Side-chain changes in a minibinder for ribosome-binding factor A

A binder for this site on bacterial ribosome-binding factor A faces a chemically mixed surface. Isoleucines and leucines lie close to charged side chains, hydroxyl groups and exposed backbone. Covering hydrocarbon is generally favorable, but covering a polar group takes away its water, a cost that a new partner has to repay.

The structures and outcomes described here are all computed predictions, unverified by experiment.

Target sequence: MIERNKRVAELIAHEISLVLEFKINDDRLKNVTIIRAEISKDLRYCKIFFSVIVIKNGNIYDSKDINYSDYAEKEVKKAMSGFKSSKNFIKKEVFSKVLLRLIPDLSFEYDPGIEQSSRILKIINDNNKIINDNN

Starting design, a helical minibinder of 94 residues: NKEAEAALRILEQAVNLLAQFVREGDIGLVGRALFLILFVYNIIKKASPALRPSADELLNRAHRDSKGFYEEHKGENDDLDFHFRVMEGIVARQ

A model of the two together, with the target as the first chain:
């Protein structure tokens, strides 16, 4: 059973989500949402997965939309720069609350997680078409 | 900001779908809906202070509508567990 490592990674990702929500006001991170984390077996390295999305013209576009791929790439680069700049602050805020014997090093990796909600996005987009047609 | 207003409309639709998926008992779709709700909520909060109270109310509604389902099914789906806990953490700090 590896439930402790999974729980530790989940707690770290949860606290990072709250730090982004309440403690960081960096435009480079404004379109970022934390998806999950993975921590090494020895708890020394923790990889944080994040995603970006853009809302344009009343629709949600993910990073794999070919019409927005260049923009999505720029948003990911901005996010990576923002994380690099905020990494030490994030570590201080998170590990004051998630108490570990060793504080893991954090790395940040893009994950196109919004694709996991593609069915929900389709329903919403179809409903928006219905609303527009009735107007 | 037109994009923030569109995001608020999308947020309301996602919260409505969350309630539907809870009634249907679809653990996977509840988890997916919670992820989308958090993602859109964050966009509104950072882009439009004027729309923040409306976004907060929708997040509170999502929390109320999904809490019993989360308690019944926690441990069964990582996506549901993670996103519900993040949402609960945000709501608790309001």
């Amino acid at each position: 059973m590896i439930e402790r490592n999974k729980r530790v990674a989940e707690l770290i990702a949860h606290e990072i989500s709250l730090v982004l929500e309440f403690k960081i006001n960096d435009d480079r991170l404004k379109n970022v949402t934390i998806i999950r984390a993975e921590i090494s077996k020895d708890l020394r390295y923790c990889k944080i997965f994040f995603s970006v999305i853009v809302i344009k013209n009343g629709n949600i576009y993910d990073s794999k939309d070919i019409n927005y791929s260049d923009y999505a790439e720029k948003e990911v680069k901005k996010a990576m720069s923002g994380f690099k700049s905020s990494k030490n602050f994030i570590k201080k805020e998170v590990f004051s609350k998630v108490l570990l014997r060793l504080i893991p090093d954090l790395s940040f990796e893009y994950d196109p997680g919004i694709e996991q909600s593609s069915r929900i996005l389709k329903i919403i987009n179809d409903n928006n078409k219905i609303i527009n047609d009735n107007n | 900001n037109k994009e923030a207003e569109a995001a608020l409309r999308i947020l309301e639709q996602a919260v409505n779908l969350l309630a539907q998926f809870v009634r249907e008992g679809d653990i996977g779709l509840v988890g997916r809906a919670l992820f989308l709700i958090l993602f859109v909520y964050n966009i509104i909060k950072k882009a439009s202070p004027a729309l923040r109270p409306s976004a907060d109310e929708l997040l509170n509604r999502a929390h109320r509508d999904s809490k019993g389902f989360y308690e019944e099914h926690k441990g069964e789906n990582d996506d549901l567990d993670f996103h519900f806990r993040v949402m609960e953490g945000i709501v608790a700090r309001q």

Each variant is made from the best design so far and compared with it. The first puts serine in place of Gly89, in the binder's fourth helix, where glycine only grazes the target's His14 and Leu18. In the prediction, the change seems to help a great deal. Serine hydrogen-bonds to His14 and rests against Leu18, so it probably fills a small gap while giving the histidine a polar partner. Ser89 is carried forward.

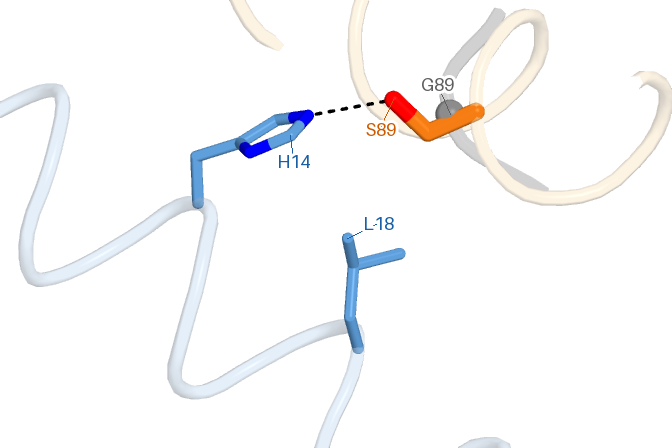
Serine in place of Gly89 beside the target's His14 and Leu18, with the old residue in gray, the new one in orange and target residues in blue. The close-ups each come from a single predicted structure, whose polar contacts are dashed; the text follows the consensus of the predictions, so the two can differ.

The next variant has valine in place of Ser89 and phenylalanine in place of Arg93. The serine has the contacts just described, while the arginine, a turn farther along, lies against the target's Phe22 and near the like charge of its Lys97. When both changes are applied, contact with the target is expected to weaken sharply. The new residues still touch Leu18 and Phe22, but the target's His14 loses its hydrogen bonds to position 89 and to the backbone of the binder's Arg85. That loss may be responsible, though neither change is tested alone. The pair is dropped.

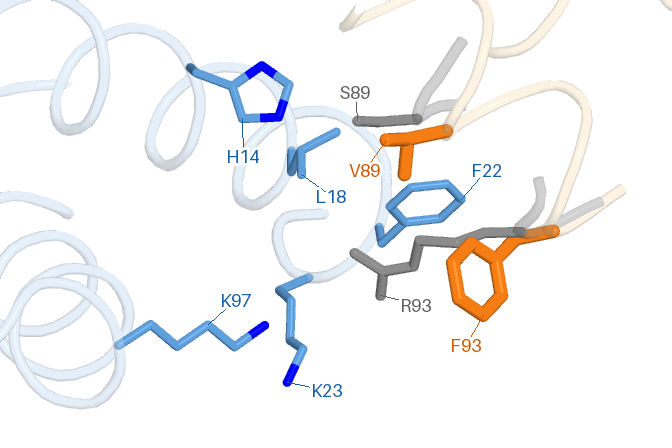
Valine in place of Ser89 and phenylalanine in place of Arg93, with the target's His14, Leu18, Phe22 and Lys97.

In the binder's first helix, histidine goes in place of Ala6, which hardly reaches the target's Gly58. Relative to the best design so far, this gives a predicted binder of about equal strength. Histidine leans on Gly58 and hydrogen-bonds to its backbone, but a bond to this loop may do little more than replace one to water. Ala6 stays.

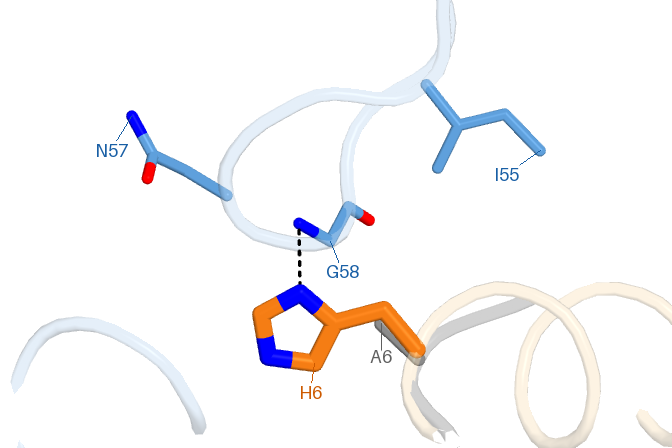
Histidine in place of Ala6, near the target's Ile55, Asn57 and Gly58.

Alanine in place of Asn42, in the binder's second helix, removes an amide that hydrogen-bonds to the target's Glu21. The change seems to do almost nothing to predicted binding. Alanine only brushes Glu21, while the binder's Tyr41 comes into contact with it. Either the original bond is worth little or the tyrosine compensates, and the change is not kept.

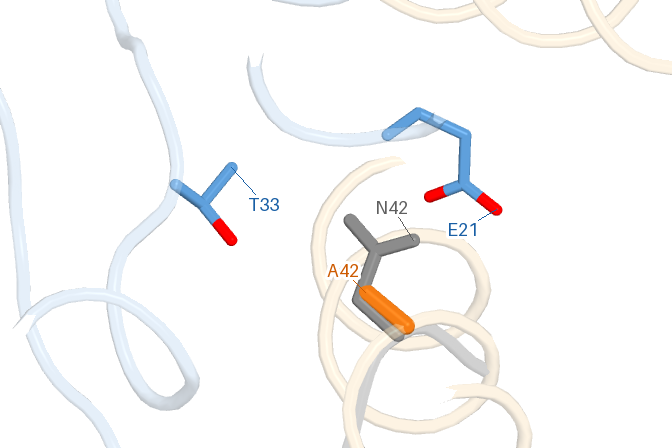
Alanine in place of Asn42, with the target's Glu21 and Thr33.

A turn along that helix, glutamate goes in place of Lys46, which hydrogen-bonds to the backbone of the target's Leu20 and lies against its Lys30. With this change, modelled contact with the target should weaken. Glutamate forms a salt bridge with Lys30 but cannot donate a hydrogen bond to a backbone carbonyl. The new charge pair apparently does not repay the lost bond, so Lys46 stays.

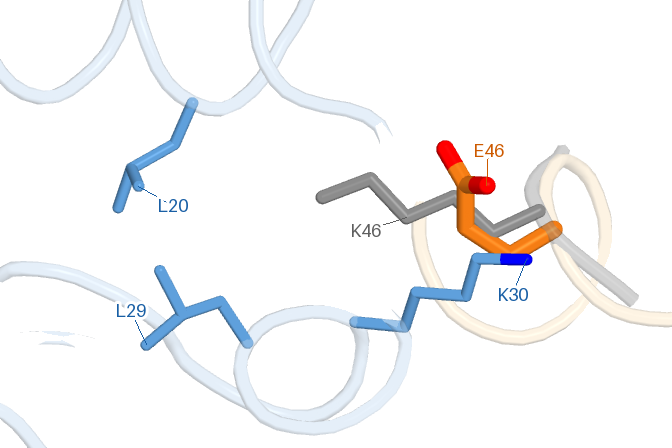
Glutamate in place of Lys46, with the target's Leu20, Leu29 and Lys30.

Isoleucine in place of the same Lys46 offers the target's Leu20 and Lys30 an uncharged, branched side chain. Relative to the best design so far, it is predicted to make a poorer binder. Contact with Lys30 survives, but the bond to the Leu20 backbone again disappears. When such different replacements share a loss, it suggests that lysine's amino group is what matters. Lysine is retained.

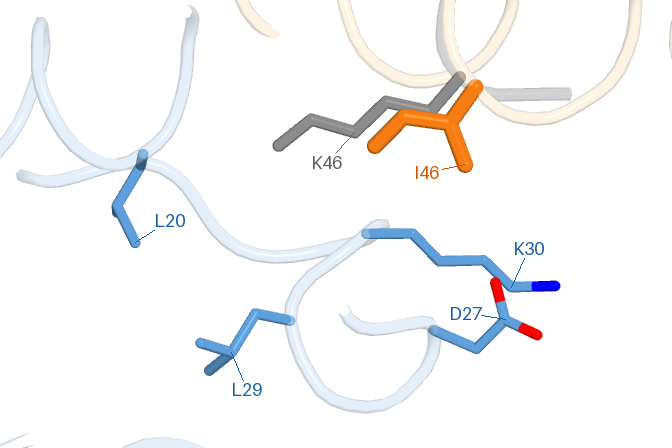
Isoleucine in place of Lys46, with the target's Leu20, Asp27, Leu29 and Lys30.

In the binder's fourth helix, leucine goes in place of Asp78, which forms a salt bridge with the target's Lys6 but also sits near its negatively charged Glu10. The change seems to hurt computed binding. Leucine finds no lasting contact with the target, so the attraction to Lys6 probably outweighs any repulsion from Glu10. Asp78 remains.

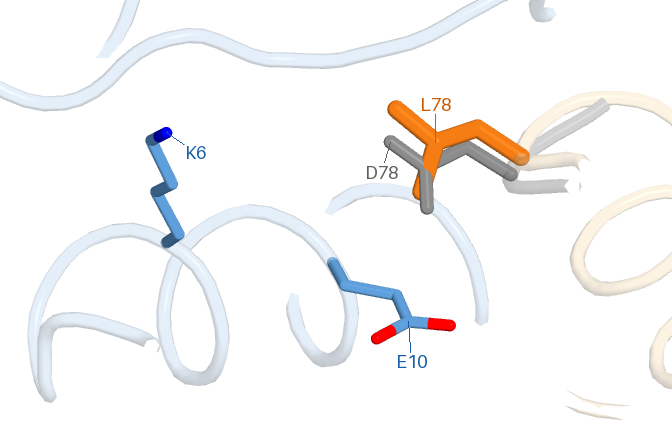
Leucine in place of Asp78, with the target's Lys6 and Glu10.

Another variant combines methionine in place of Phe21, in the binder's first helix, with arginine in place of Lys45, in its second. The phenylalanine touches the target's Ile120, and the lysine forms a salt bridge with the target's Glu21. When both are applied, predicted binding should persist about unchanged. Methionine has no steady partner, whereas arginine keeps the salt bridge, bonds to the Glu21 backbone and reaches the target's Phe22. A loss and a gain may cancel, or both may be minor. Neither change is kept.

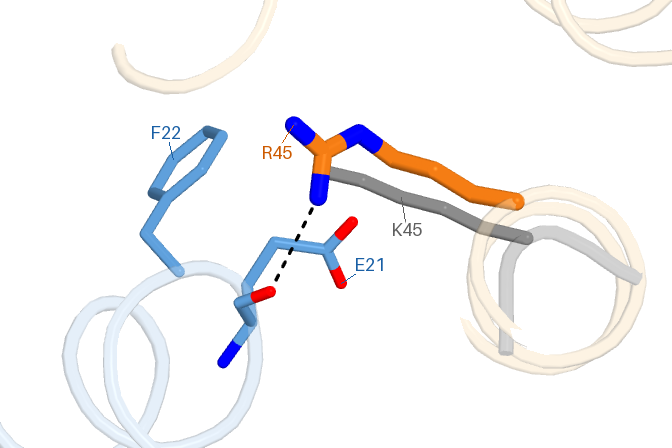
Arginine in place of Lys45, with the target's Glu21 and Phe22.

Isoleucine in place of Leu36 reshapes a side chain in the binder's second helix that meets the target's Ile60 and Leu121. Against the best design so far, the result is modelled as an equivalent binder. Isoleucine keeps Leu121 and trades Ile60 for the target's Ser117 and Ile120. This largely hydrophobic patch appears to accept either shape, and Leu36 stays.

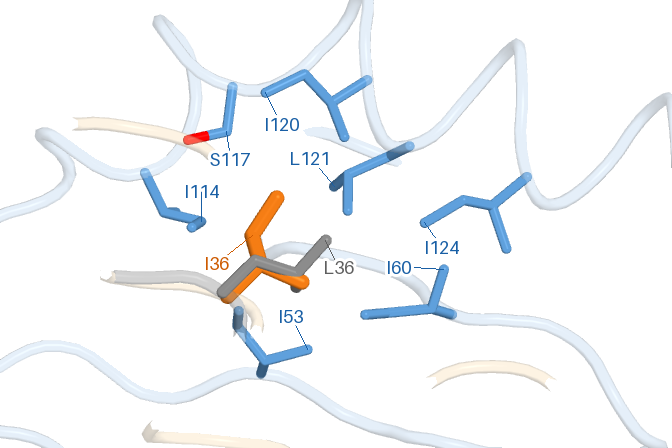
Isoleucine in place of Leu36, among the target's Ile60, Ser117, Ile120 and Leu121.

Tyrosine in place of Phe82 adds a hydroxyl to a ring in the binder's fourth helix that nestles among the target's Ala13, His14, Ile34 and Ile35. The change seems to hurt predicted binding severely. Tyrosine hydrogen-bonds to the target's Ser17 and the Ala13 backbone, but loses both isoleucines. Accommodating the hydroxyl probably draws the ring away from hydrophobic contacts worth more than the new bonds. Phe82 is retained.

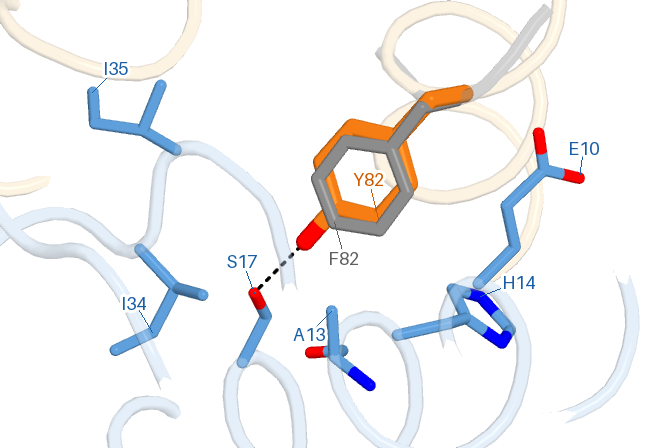
Tyrosine in place of Phe82, with the target's Ala13, His14, Ser17, Ile34 and Ile35.

In the binder's second helix, aspartate goes in place of Phe39, whose ring lies across the target's Asn31, Thr33, Ser51, Val52 and Ile53. When this is applied, the strength of binding is expected to stay about the same. Aspartate hydrogen-bonds to Thr33 and the Ile53 backbone, and the binder's Phe35 gains contact with Ser51. Polar bonds seem able to stand in for the ring on these strands, but with no clear gain the change is set aside.

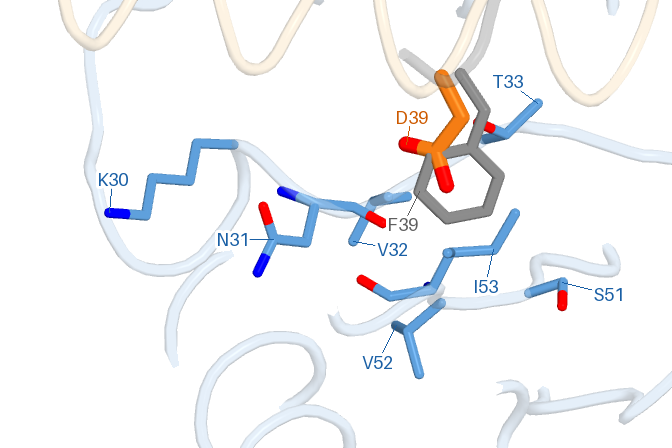
Aspartate in place of Phe39, with the target's Asn31, Thr33, Ser51 and Ile53.

Serine in place of Phe39 brings a smaller, neutral side chain to that same patch. Relative to the best design so far, it makes a better predicted binder. Serine hydrogen-bonds to the target's Thr33 and touches its Ile53, while the binder's Phe35 leaves the target's Ile114 for Ser51 and Ile53. Like aspartate, serine offers Thr33 a partner and frees room, but it may do so without the cost of burying a charge. Ser39 is carried forward with Ser89.

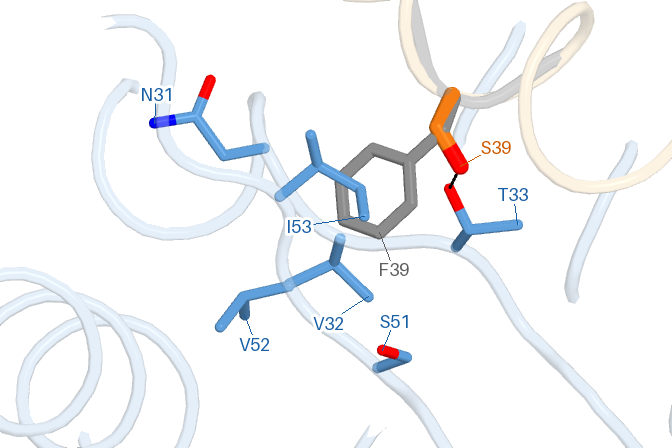
Serine in place of Phe39, with the target's Thr33, Ser51, Val52 and Ile53.

In the same helix, serine in place of Phe35 is paired with tryptophan in place of Val40. The phenylalanine covers the target's Thr33, Ser51 and Ile53, and the valine just skims its Ile55 and Ile60. Together the changes seem to hurt modelled binding. Tryptophan reaches Ile53, Ile55 and Ile60, but serine makes only faint contact. Losing the phenylalanine ring may cost more than tryptophan returns, although the bulky tryptophan could itself be at fault. Both are dropped.

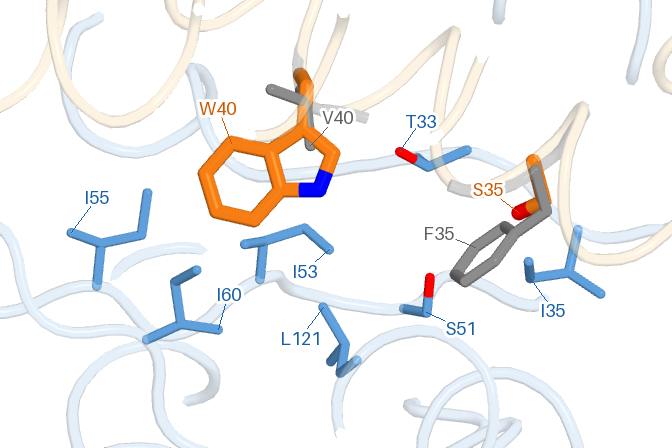
Serine in place of Phe35 and tryptophan in place of Val40, with the target's Thr33, Ser51, Ile53, Ile55 and Ile60.

Tyrosine goes in place of Val86, which sits in the binder's fourth helix against the target's His14 and Ser17. With this change, computed contact with the target should weaken. Tyrosine reaches the target's Leu18 and hydrogen-bonds to its Glu21 but leaves His14, and the binder's Phe82 loses the target's Ile35. The larger ring plausibly disturbs the fit of its neighbors. Val86 stays.

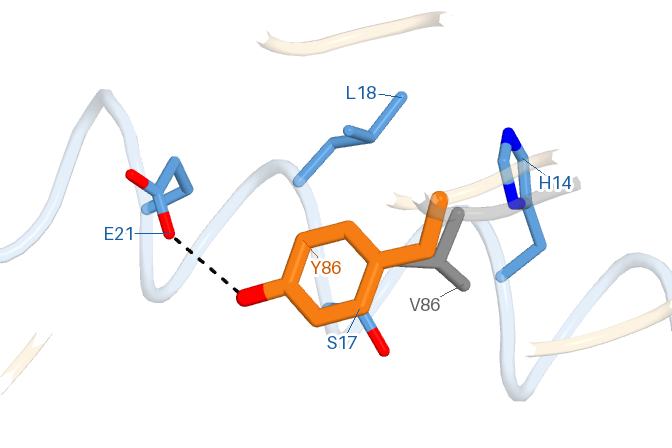
Tyrosine in place of Val86, with the target's His14, Ser17, Leu18 and Glu21.

The binder's second helix next receives alanine in place of Arg32 and lysine in place of Asn42. The arginine lies along the target's Ile114, Gln116 and Ser117, hydrogen-bonding to the serine, and the asparagine bonds to the target's Glu21. Relative to the best design so far, the pair is predicted to make a better binder. Alanine still touches Gln116 and Ser117, and the binder's Phe35 gains Ile114 and Ser117. Lysine runs past Glu21 to hydrogen-bond with the backbone of the target's Leu29, Lys30 and Val32. Those carbonyls probably suit its amino group, and alanine may make room for Phe35, but the credit cannot be divided. Both changes are carried forward.

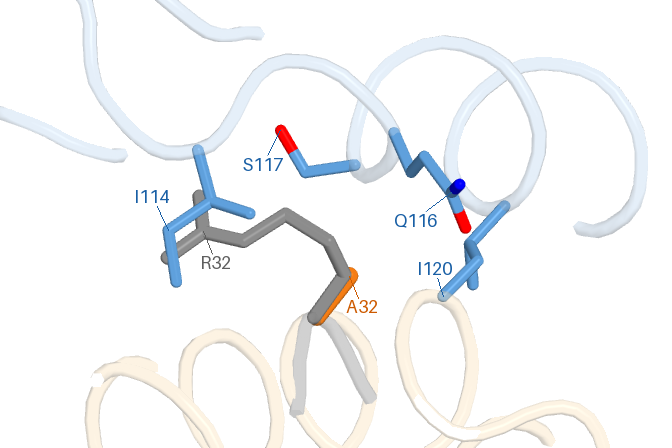
Alanine in place of Arg32, with the target's Ile114, Gln116, Ser117 and Ile120.

Glutamate in place of Asp78 lengthens the binder's acidic side chain that pairs with the target's Lys6 near its Glu10. When this is applied, predicted contact should persist essentially unchanged. Glutamate keeps both the salt bridge and the nearby like charge. Taken with the leucine variant, this suggests that charge matters more here than length. Asp78 stays.

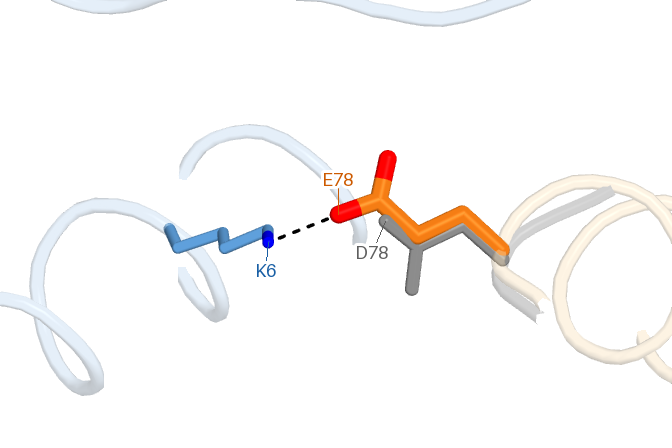
Glutamate in place of Asp78, with the target's Lys6.

The best design overall carries Ala32, Ser39, Lys42 and Ser89. It is predicted to bind far better than the starting design, and its interface is modelled with confidence.

Final sequence: NKEAEAALRILEQAVNLLAQFVREGDIGLVGAALFLILSVYKIIKKASPALRPSADELLNRAHRDSKGFYEEHKGENDDLDFHFRVMESIVARQ

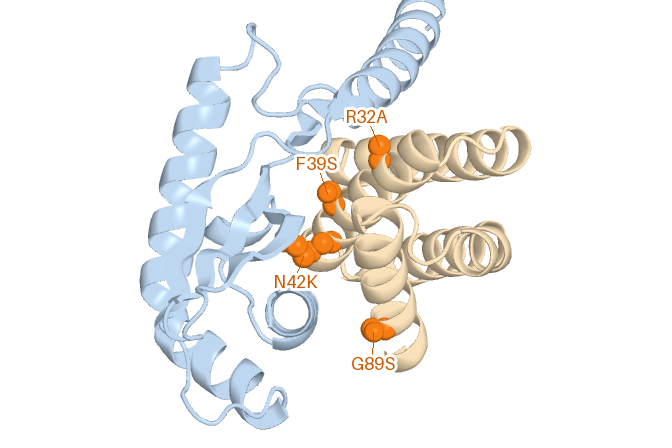
The whole final complex, with the target in pale blue, the binder in pale orange and the side chains that differ from the start as orange spheres.

For this target, the predictions favor a hydrophobic framework with carefully placed polar groups. The binder's Phe82 rests on the target's Ala13, His14, Ile34 and Ile35, and its Phe35 spans the target's strands and Ile114. The binder's Ile10, Leu17, Leu29 and Leu36 cover the target helix from Ile120 to Ile124. Of those four, only position 36 is varied, and it accepts leucine or isoleucine.

Around that framework, the predictions favor small hydroxyl side chains at binder positions 39 and 89, facing the target's Thr33 and His14, and an acid at 78, facing its Lys6. They favor lysine at 46 to bond with the target's backbone, and lysine at 42 in combination with alanine at 32. They argue against tyrosine at 82 or 86, glutamate or isoleucine at 46, and leucine at 78, as well as the pairings of Val89 with Phe93 and Ser35 with Trp40. Above all, they discourage adding a hydrogen bond or salt bridge at the expense of a well-seated ring or a lysine's bond to the target's backbone.